# Designing a minibinder against Nlp

How does a small helical protein grip a surface where charged and nonpolar groups lie side by side? Burying nonpolar atoms is usually favorable, but stripping water from a polar group is costly unless it finds a new partner. This is the problem posed by Nlp, a putative transcriptional regulator from Gammaproteobacteria. Every structure and effect on binding described here comes from computation, not experiment.

Target sequence: MADLDWHNAKIIAELRMKAQKSLRQLSEENELSPNTLAQALQRPYPKAERIIAAAIGVSPQTIWPSRYNTDGSTSRRKGKRSIAKSNPDYIAIEYKGGKK

Starting binder: QRRRDERELRKILDKAEEFIPLYEGEDDPDDVYWELMDEFLDEAIEYAEQLARRQRRRGGGSGEESREDFLEYAWDEAERRLKRALRRRRKRRR

Backbone model:
Amino acid sequence: MADLDWHNAKIIAELRMKAQKSLRQLSEENELSPNTLAQALQRPYPKAERIIAAAIGVSPQTIWPSRYNTDGSTSRRKGKRSIAKSNPDYIAIEYKGGKK
Amino acid sequence: QRRRDERELRKILDKAEEFIPLYEGEDDPDDVYWELMDEFLDEAIEYAEQLARRQRRRGGGSGEESREDFLEYAWDEAERRLKRALRRRRKRRR
């Protein structure tokens, strides 16, 4: 029953269709560097996510359901270990040696 | 027709790649990448809306499926080609 996060192309297209802006334009309007909001496409970044979602006219959890709890609070990702899951080669190496 | 869509996408990508040599080696490659993607996406979204309109005229729904399918494909192709081309540019040293 978990919804999937939007594809990056959908996020950009919705921003262009609903707000008539690029991410760079939206960053500039918020007095951020041009690539700051694009970081939310790569990793959790709640402030950037709120700015993008507000411009599109939806909640951030609509775009990135995997990053939020059902009550709208940000997920701490304590049990998800997103780095470990997104980089299976690192997991296979048992790089737990960093703590060992 | 899918072959026509692929041909149009290739034209748009070829145009974007023509601009890569105009950016000098001092430009931040991430800034150049997003400028190229913005220009590419303007044209790709315009074409995707034509696909959506065609689907709506044929009674095939809202056209969202045609638009999304094309844009996801176009994004992945552009990301691969533009990042590869910009990586080659970085190796040339200014």

Mutations are always in the binder, and target residues are identified as such. Each mutant is compared with the parent sequence, the best design so far.

## Helices 2 and 3 against the target

Binder Glu35 grazes target Arg24, Asp42 forms a salt bridge with target Arg16, and Glu72 rests on target His7. How would E35P, D42E and E72K change the interaction? They likely wouldn't, the prediction says, so the parent sequence stays. Pro35 meets target Arg24, Glu42 loses the bridge, and Lys72 keeps its neighbor, suggesting that this contact needs no negative charge.

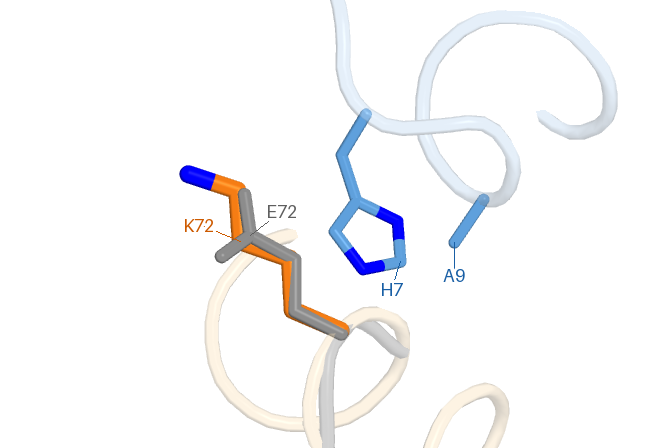
E72K beside target His7 and Ala9, with the old side chain in gray overlaid on the new pose, the new one in orange and target residues in blue. In every panel, a dashed line is a polar contact in that particular model; the text follows the consensus of the predictions, so the two can differ.

Leu41 brushes target Ile12 and Arg16, while Trp75 covers target His7, Asn8, Ala9 and Ile12. Say we introduce L41M and W75Y: gain, loss, or no real change? A predicted gain, and both carry forward. Met41 settles against target Ala9 and Ile12, and Tyr75 keeps the ring contacts while hydrogen bonding to target Asn8. Either could help, although the shifted pose costs Asp38 its bridge to target Arg24.

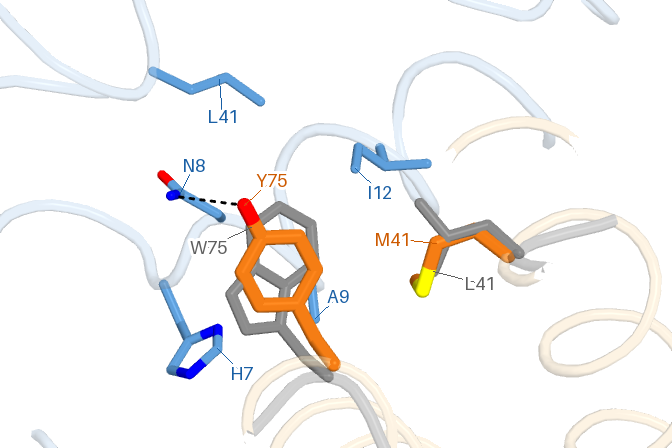
W75Y and L41M near target His7, Asn8, Ala9 and Ile12, with the old binder overlaid on the new pose.

Asp31 hydrogen bonds to target Asn35. Glu35 and Glu72 contact target Arg24 and His7, respectively, and Glu68 just reaches target Lys10. Is the D31S, E35K, E68K, E72R mutant stronger or weaker? Far weaker in the prediction, and it is dropped. No reliable pose emerges, but so large a combined charge shift may repel the target's basic residues.

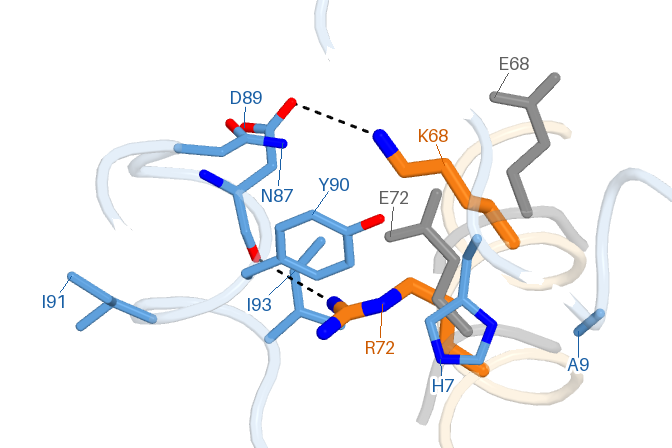
E72R and E68K, with target residues including His7, Ala9 and Tyr90.

Ile45 touches target Ile12, Ala13 and Arg16, and Tyr75 bonds to target Asn8. Glu65 and Arg80 have no steady partners. How would I45Y, E65D, Y75F and R80A affect binding? They are predicted to weaken it and are not kept. Tyr45 contacts target Ala13, Arg16 and Met17, while Phe75 retains the packing without the hydrogen bond. The missing hydroxyl or the extra bulk at 45 could be responsible.

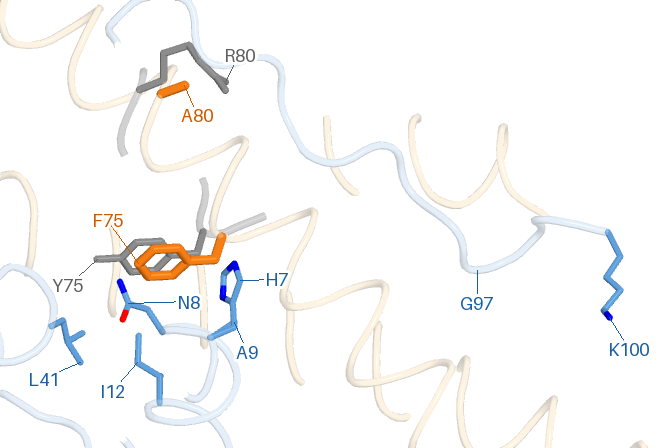
Y75F and R80A, with target residues including His7, Asn8, Ile12 and Lys100.

Asp31 bonds to target Asn35, Glu35 lies against target Arg24, and Asp69 makes no lasting contact. Do D31E, E35L and D69A bring gain, loss, or no real change? No real change is computed, and the parent sequence stands. Glu31 bridges to target Arg24, which Leu35 also touches, and Ala69 reaches target Tyr95. Packing lost at target Ile12 and Met17 may offset this.

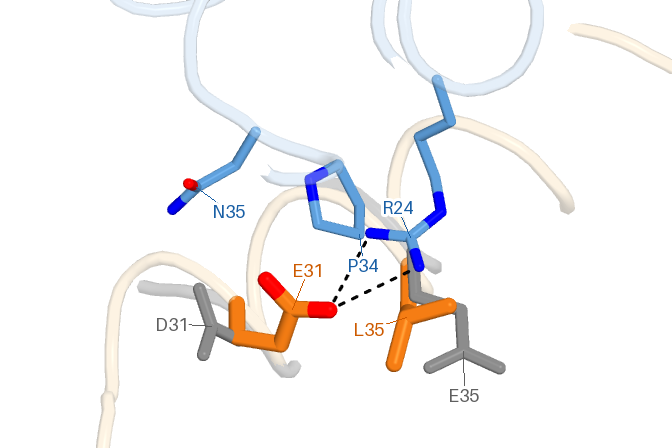
D31E and E35L beside target Arg24, Pro34 and Asn35.

## Along helix 3

Asp5 and Glu6 lack steady contacts, whereas Glu72 and Tyr75 share the patch around target His7. Do D5E, E6D, E72Q and Y75I make a stronger binder or a weaker one? A much weaker one, by prediction, so it is discarded. Without a dependable pose the cause is uncertain, though isoleucine supplies neither tyrosine's flat ring nor its hydroxyl.

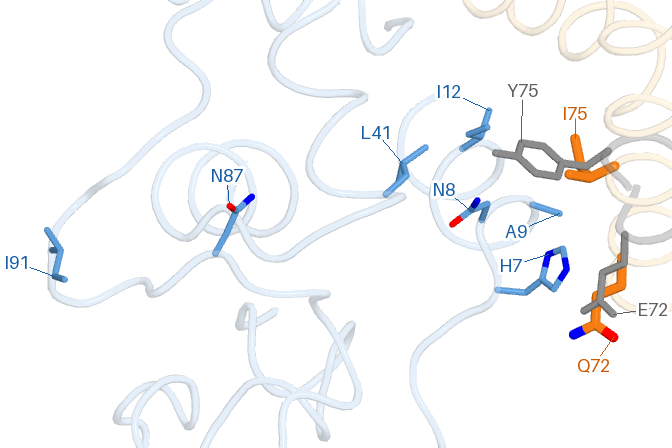
Y75I and E72Q, with target residues including His7, Asn8, Ala9 and Ile12.

Glu72 leans on target His7, and Leu82 has no regular target partner. What would E72I and L82I do to the interaction? Little in the model, and neither is retained. Ile72 still meets the histidine, while contacts gained at target Tyr95 may balance those lost at target Arg24 and Ile12.

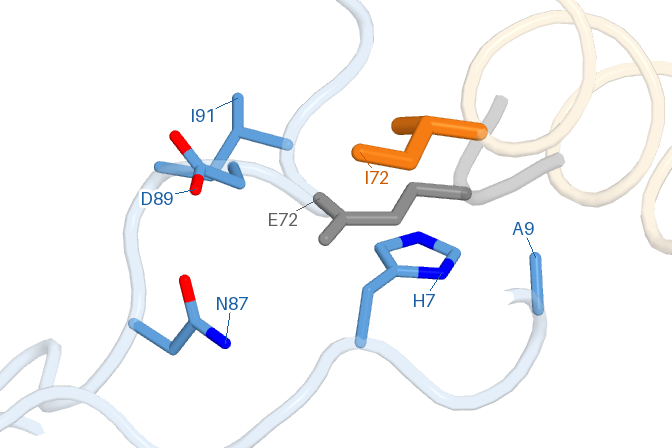
E72I, with target residues including His7 and Ala9.

Glu35 contacts target Arg24, Lys83 skims target Gln42, and Gly60 and Arg90 make no steady contact. Suppose we make E35R, G60E, K83I and R90A: gain, loss, or neither? A computed gain, and all four join the parent sequence. Ile83 nestles against target Asp89, Tyr90 and Ile91, and Asp31 and Asp38 now bridge to target Arg24. These additions plausibly outweigh placing Arg35 beside that same positive charge.

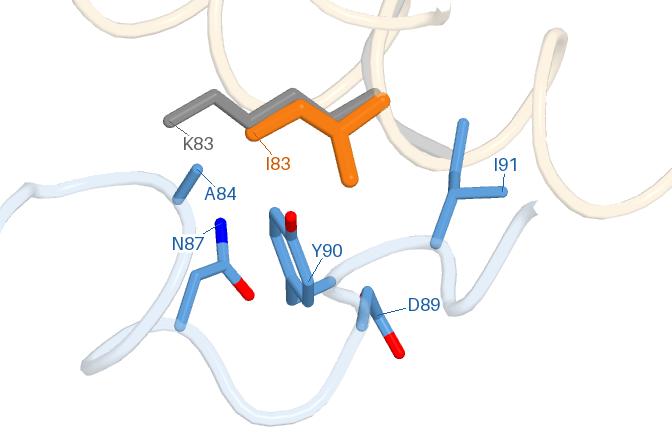
K83I near target Asp89, Tyr90 and Ile91, with the old binder overlaid on the new pose.

Asp76 hydrogen bonds to target His7, while Asp27, in a loop, has no steady partner. Is the D27S, D76S mutant stronger or weaker? Weaker, as modelled, and it is set aside. Ser27 remains unengaged and Ser76 hardly reaches the histidine, probably being too short to preserve the bond.

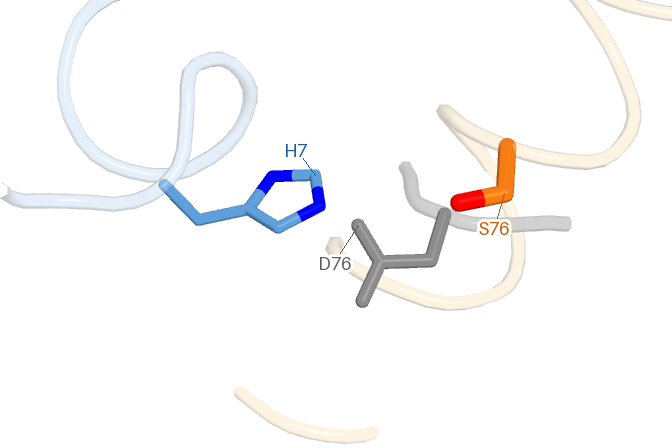
D76S beside target His7.

## The target's C-terminal stretch and N-terminal helix

Asp30 lightly touches target Asn35 and Tyr90, Tyr33 has no stable contact, and Glu68 now bridges to target Lys10. How would D30V, Y33F and E68M change the interaction? They are predicted to strengthen it, and all are kept. Val30 contacts target Asn35, Ile93 and Glu94, Phe33 meets target Tyr90, and Met68 lies along target Lys10. Broader nonpolar packing seems to repay the salt bridges lost at binder positions 68 and 38.

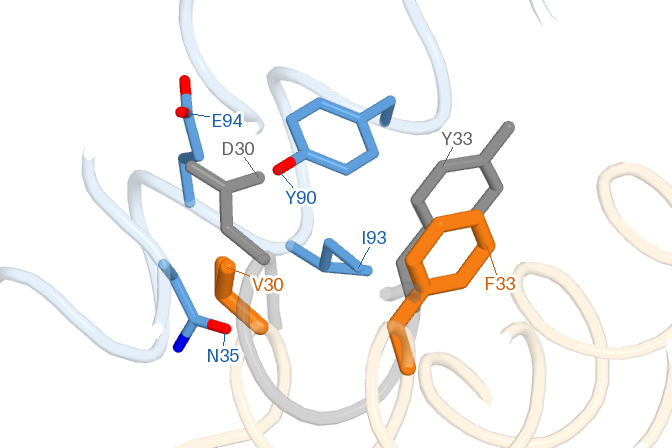
D30V and Y33F with target Asn35, Tyr90, Ile93 and Glu94.

Pro29 rests on target Ile93 and Gly97, and Asp42 bridges to target Arg16. Ile45 touches target Ala13 and Arg16, while Leu71 grazes target Ala9 and Ala13. With P29T, D42Q, I45F and L71Y, is there gain, loss, or no real change? A large predicted loss, so none is kept. Thr29 disengages, Gln42 and Phe45 still contact target Arg16, and Tyr71 meets target Ala13. The larger rings may disturb the fit, since Met41 loses target Ala9 and Trp34 loses target Tyr90.

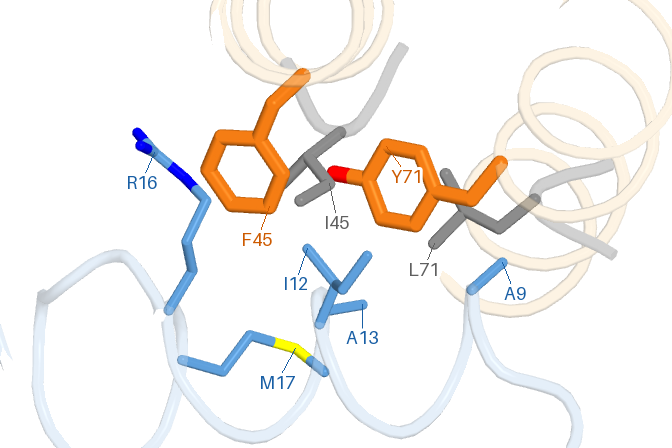
I45F and L71Y near target Ala9, Ile12, Ala13, Arg16 and Met17.

Asp28 brushes target Gly97, and Ile83 sits on target Asp89, Tyr90 and Ile93. Arg87 bridges to target Asp89 and touches target Ile93. Is the D28M, I83V, R87K mutant stronger or weaker? The prediction is far weaker, and the parent sequence stays. No trustworthy pose shows why, but shorter side chains at 83 and 87 might loosen this patch.

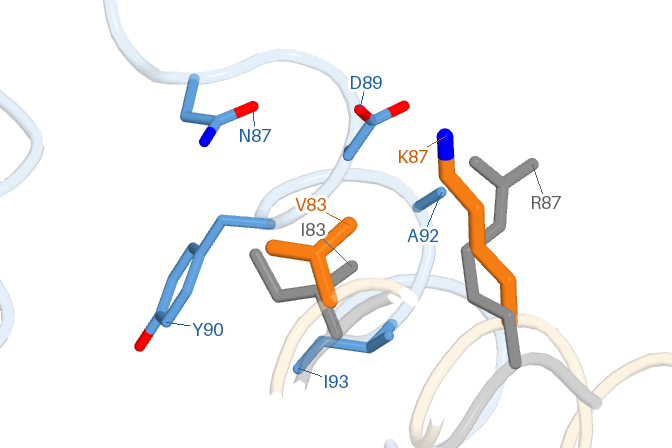
I83V and R87K overlaid on the earlier pose, near target Asp89, Tyr90 and Ile93.

Ile45 and, more faintly, Leu71 touch target Ala13, while Glu79 hydrogen bonds to target Asn87. How would I45Y, L71V and E79Q alter binding? They are expected to weaken it greatly and are dropped. The binder cannot be placed reliably, though another setback with a ring at 45 suggests limited room there.

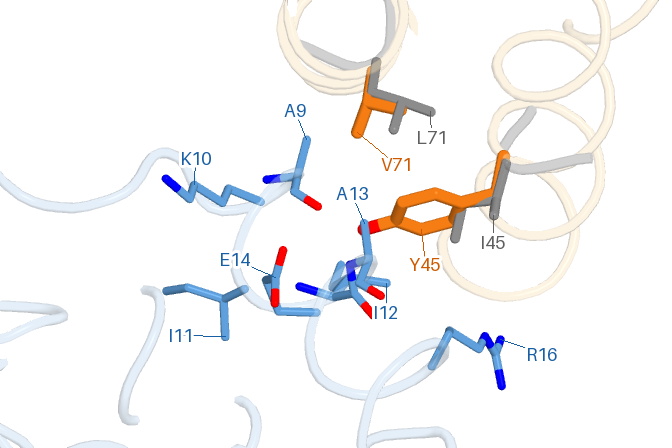
I45Y and L71V overlaid on the earlier pose, near target Ala9, Ile12, Ala13 and Arg16.

Phe33 contacts target Tyr90 and Glu72 contacts target His7, while Tyr75 and Glu79 bond to target Asn8 and Asn87, respectively. Say we build F33L, E72P, Y75F and E79V: gain, loss, or neither? A large computed loss, and none carries forward. The pose is uncertain, but these side chains cannot make either hydrogen bond, and proline may distort helix 3.

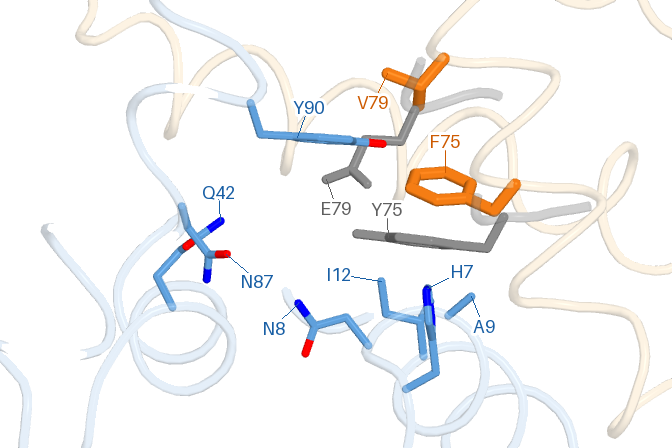
Y75F and E79V, with target residues including His7, Asn8 and Asn87.

## The length of helix 2 and the end of helix 3

Asp31 bridges to target Arg24 and bonds to target Asn35, while Glu18 and Gln55 lack steady partners. Do E18A, D31L and Q55M give a stronger binder or a weaker one? A stronger one in the model, and it becomes the parent sequence. Leu31 lies against target Pro34 and Asn35. The pose shifts, bringing Phe33 and Trp34 onto target Pro88 and Pro29 onto target Ile91. This nonpolar fit may explain the gain, though D31L is not tested alone.

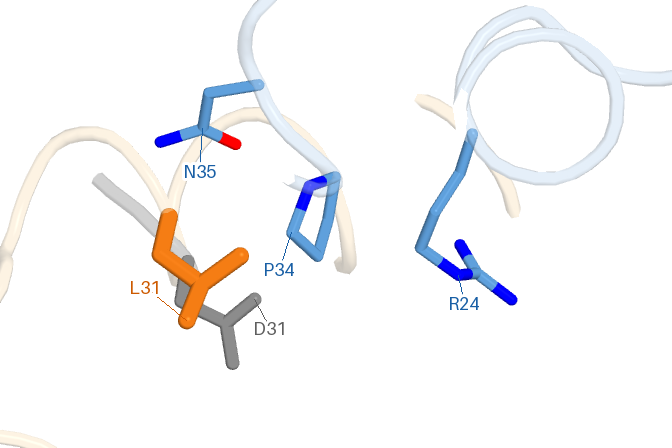
D31L beside target Arg24, Pro34 and Asn35.

Asp42 bridges to target Arg16, while Lys91 and Arg94 skim the region around target Glu94. How would D42F, K91R and R94K change the interaction? Hardly at all, by prediction, so they are not adopted. Arg91 has no steady contact, and Lys94 grazes target Lys100. Phe42 rests on target Arg16, suggesting that packing can stand in for this salt bridge.

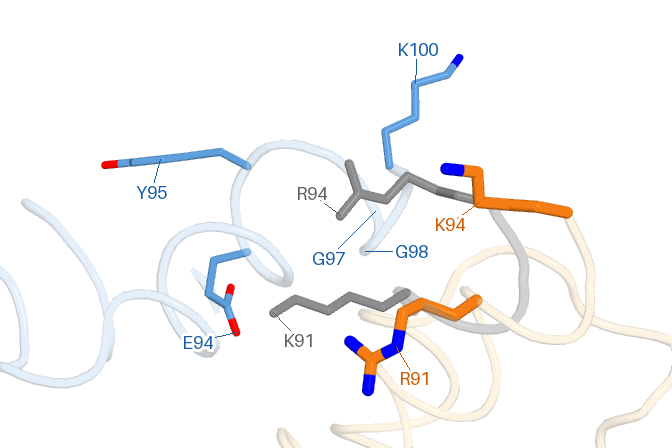
R94K and K91R, with target residues including Glu94, Tyr95 and Lys100.

Ile45 contacts target Ala13 and Arg16, Glu79 now rests on target Ser86, and Arg94 brushes target Glu94, Tyr95 and Gly97. Would I45N, E79I and R94K mean gain, loss, or no real change? A large modelled loss, leaving the parent sequence in place. No clear pose explains it, but a polar group at 45 or a nonpolar one at 79 may mismatch its surroundings.

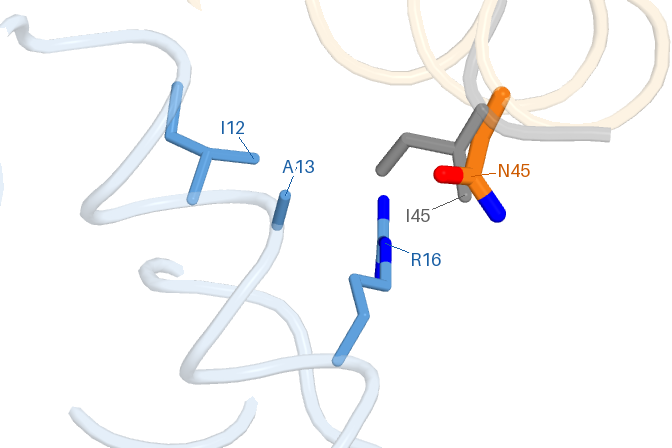
I45N overlaid on the earlier pose, beside target Ile12, Ala13 and Arg16.

Pro29 and Arg87 both touch target Ile91, and Arg87 also bonds to target Tyr90 and bridges to target Glu94. Is the P29V, R87K mutant stronger or weaker? Weaker, as computed, and it is not kept. Both new side chains move to target Ile93, and Phe33 and Trp34 leave target Pro88. Lysine may be unable to reproduce the bonding of arginine's broad guanidinium group, though losing proline could also matter.

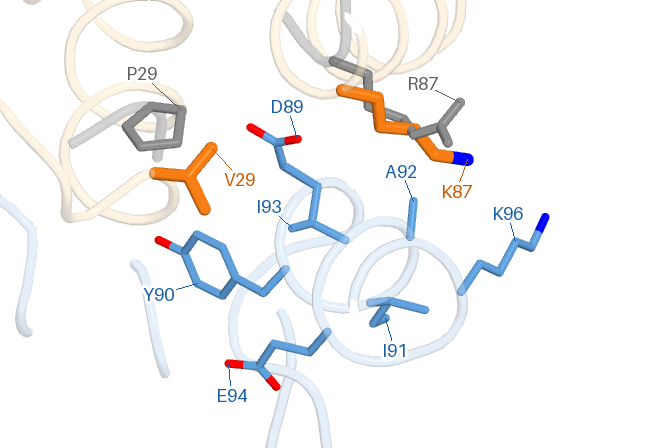
R87K and P29V, with target residues including Tyr90, Ile91, Ile93 and Glu94.

Asp27 grazes target Tyr95, Asp42 bridges to target Arg16, Met68 lines target Lys10, and Leu86 touches target Ile91. How would D27E, D42H, M68E and L86H affect binding? They are predicted to weaken it sharply and are discarded. Glu27 and Glu68 find no steady partners, His42 contacts target Arg16 without a bridge, and His86 only skims target Ile93. Lost nonpolar packing, including at target Pro88 and Ile91, is a likely cause.

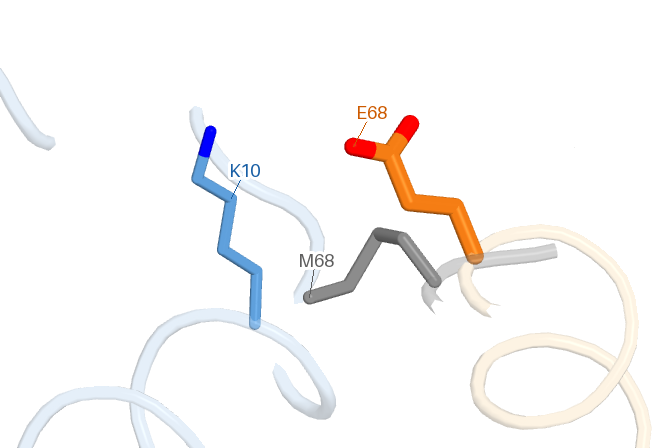
M68E with target Lys10.

## The whole interface

The best design carries E18A, D30V, D31L, Y33F, E35R, L41M, Q55M, G60E, E68M, W75Y, K83I and R90A. It is predicted to bind far better than the starting binder, with a confidently modelled interface.

Final sequence: QRRRDERELRKILDKAEAFIPLYEGEDDPVLVFWRLMDEFMDEAIEYAEQLARRMRRRGEGSGEESRMDFLEYAYDEAERRLIRALRRRAKRRR

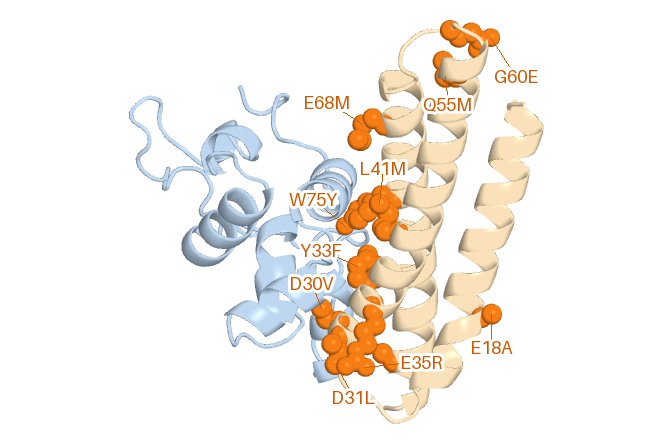
The final complex, with the target in pale blue, the binder in pale orange and side chains that differ from the start as orange spheres.

Against the target's N-terminal helix, the predictions favor a ring with a hydroxyl at binder position 75, flexible nonpolar methionines at 41 and 68, isoleucine at 45, and an aspartate at 76 to bond with target His7. Around target Pro88 and Ile91, they favor nonpolar packing from Pro29, Phe33, Trp34, Ile83 and Leu86, with Arg87 bonding to target Tyr90 and Glu94. Leu31 covers target Pro34, and Asp38 pairs with target Arg24. Binder positions 35, 42 and 72 appear more tolerant.

The predictions disfavor mutants that put a ring or a polar group at 45, remove the Tyr75 hydroxyl, shorten Asp76, replace Glu79 or Arg87, or turn several interface acids into bases at once. Because the mutations come in groups, each of these preferences remains an inference.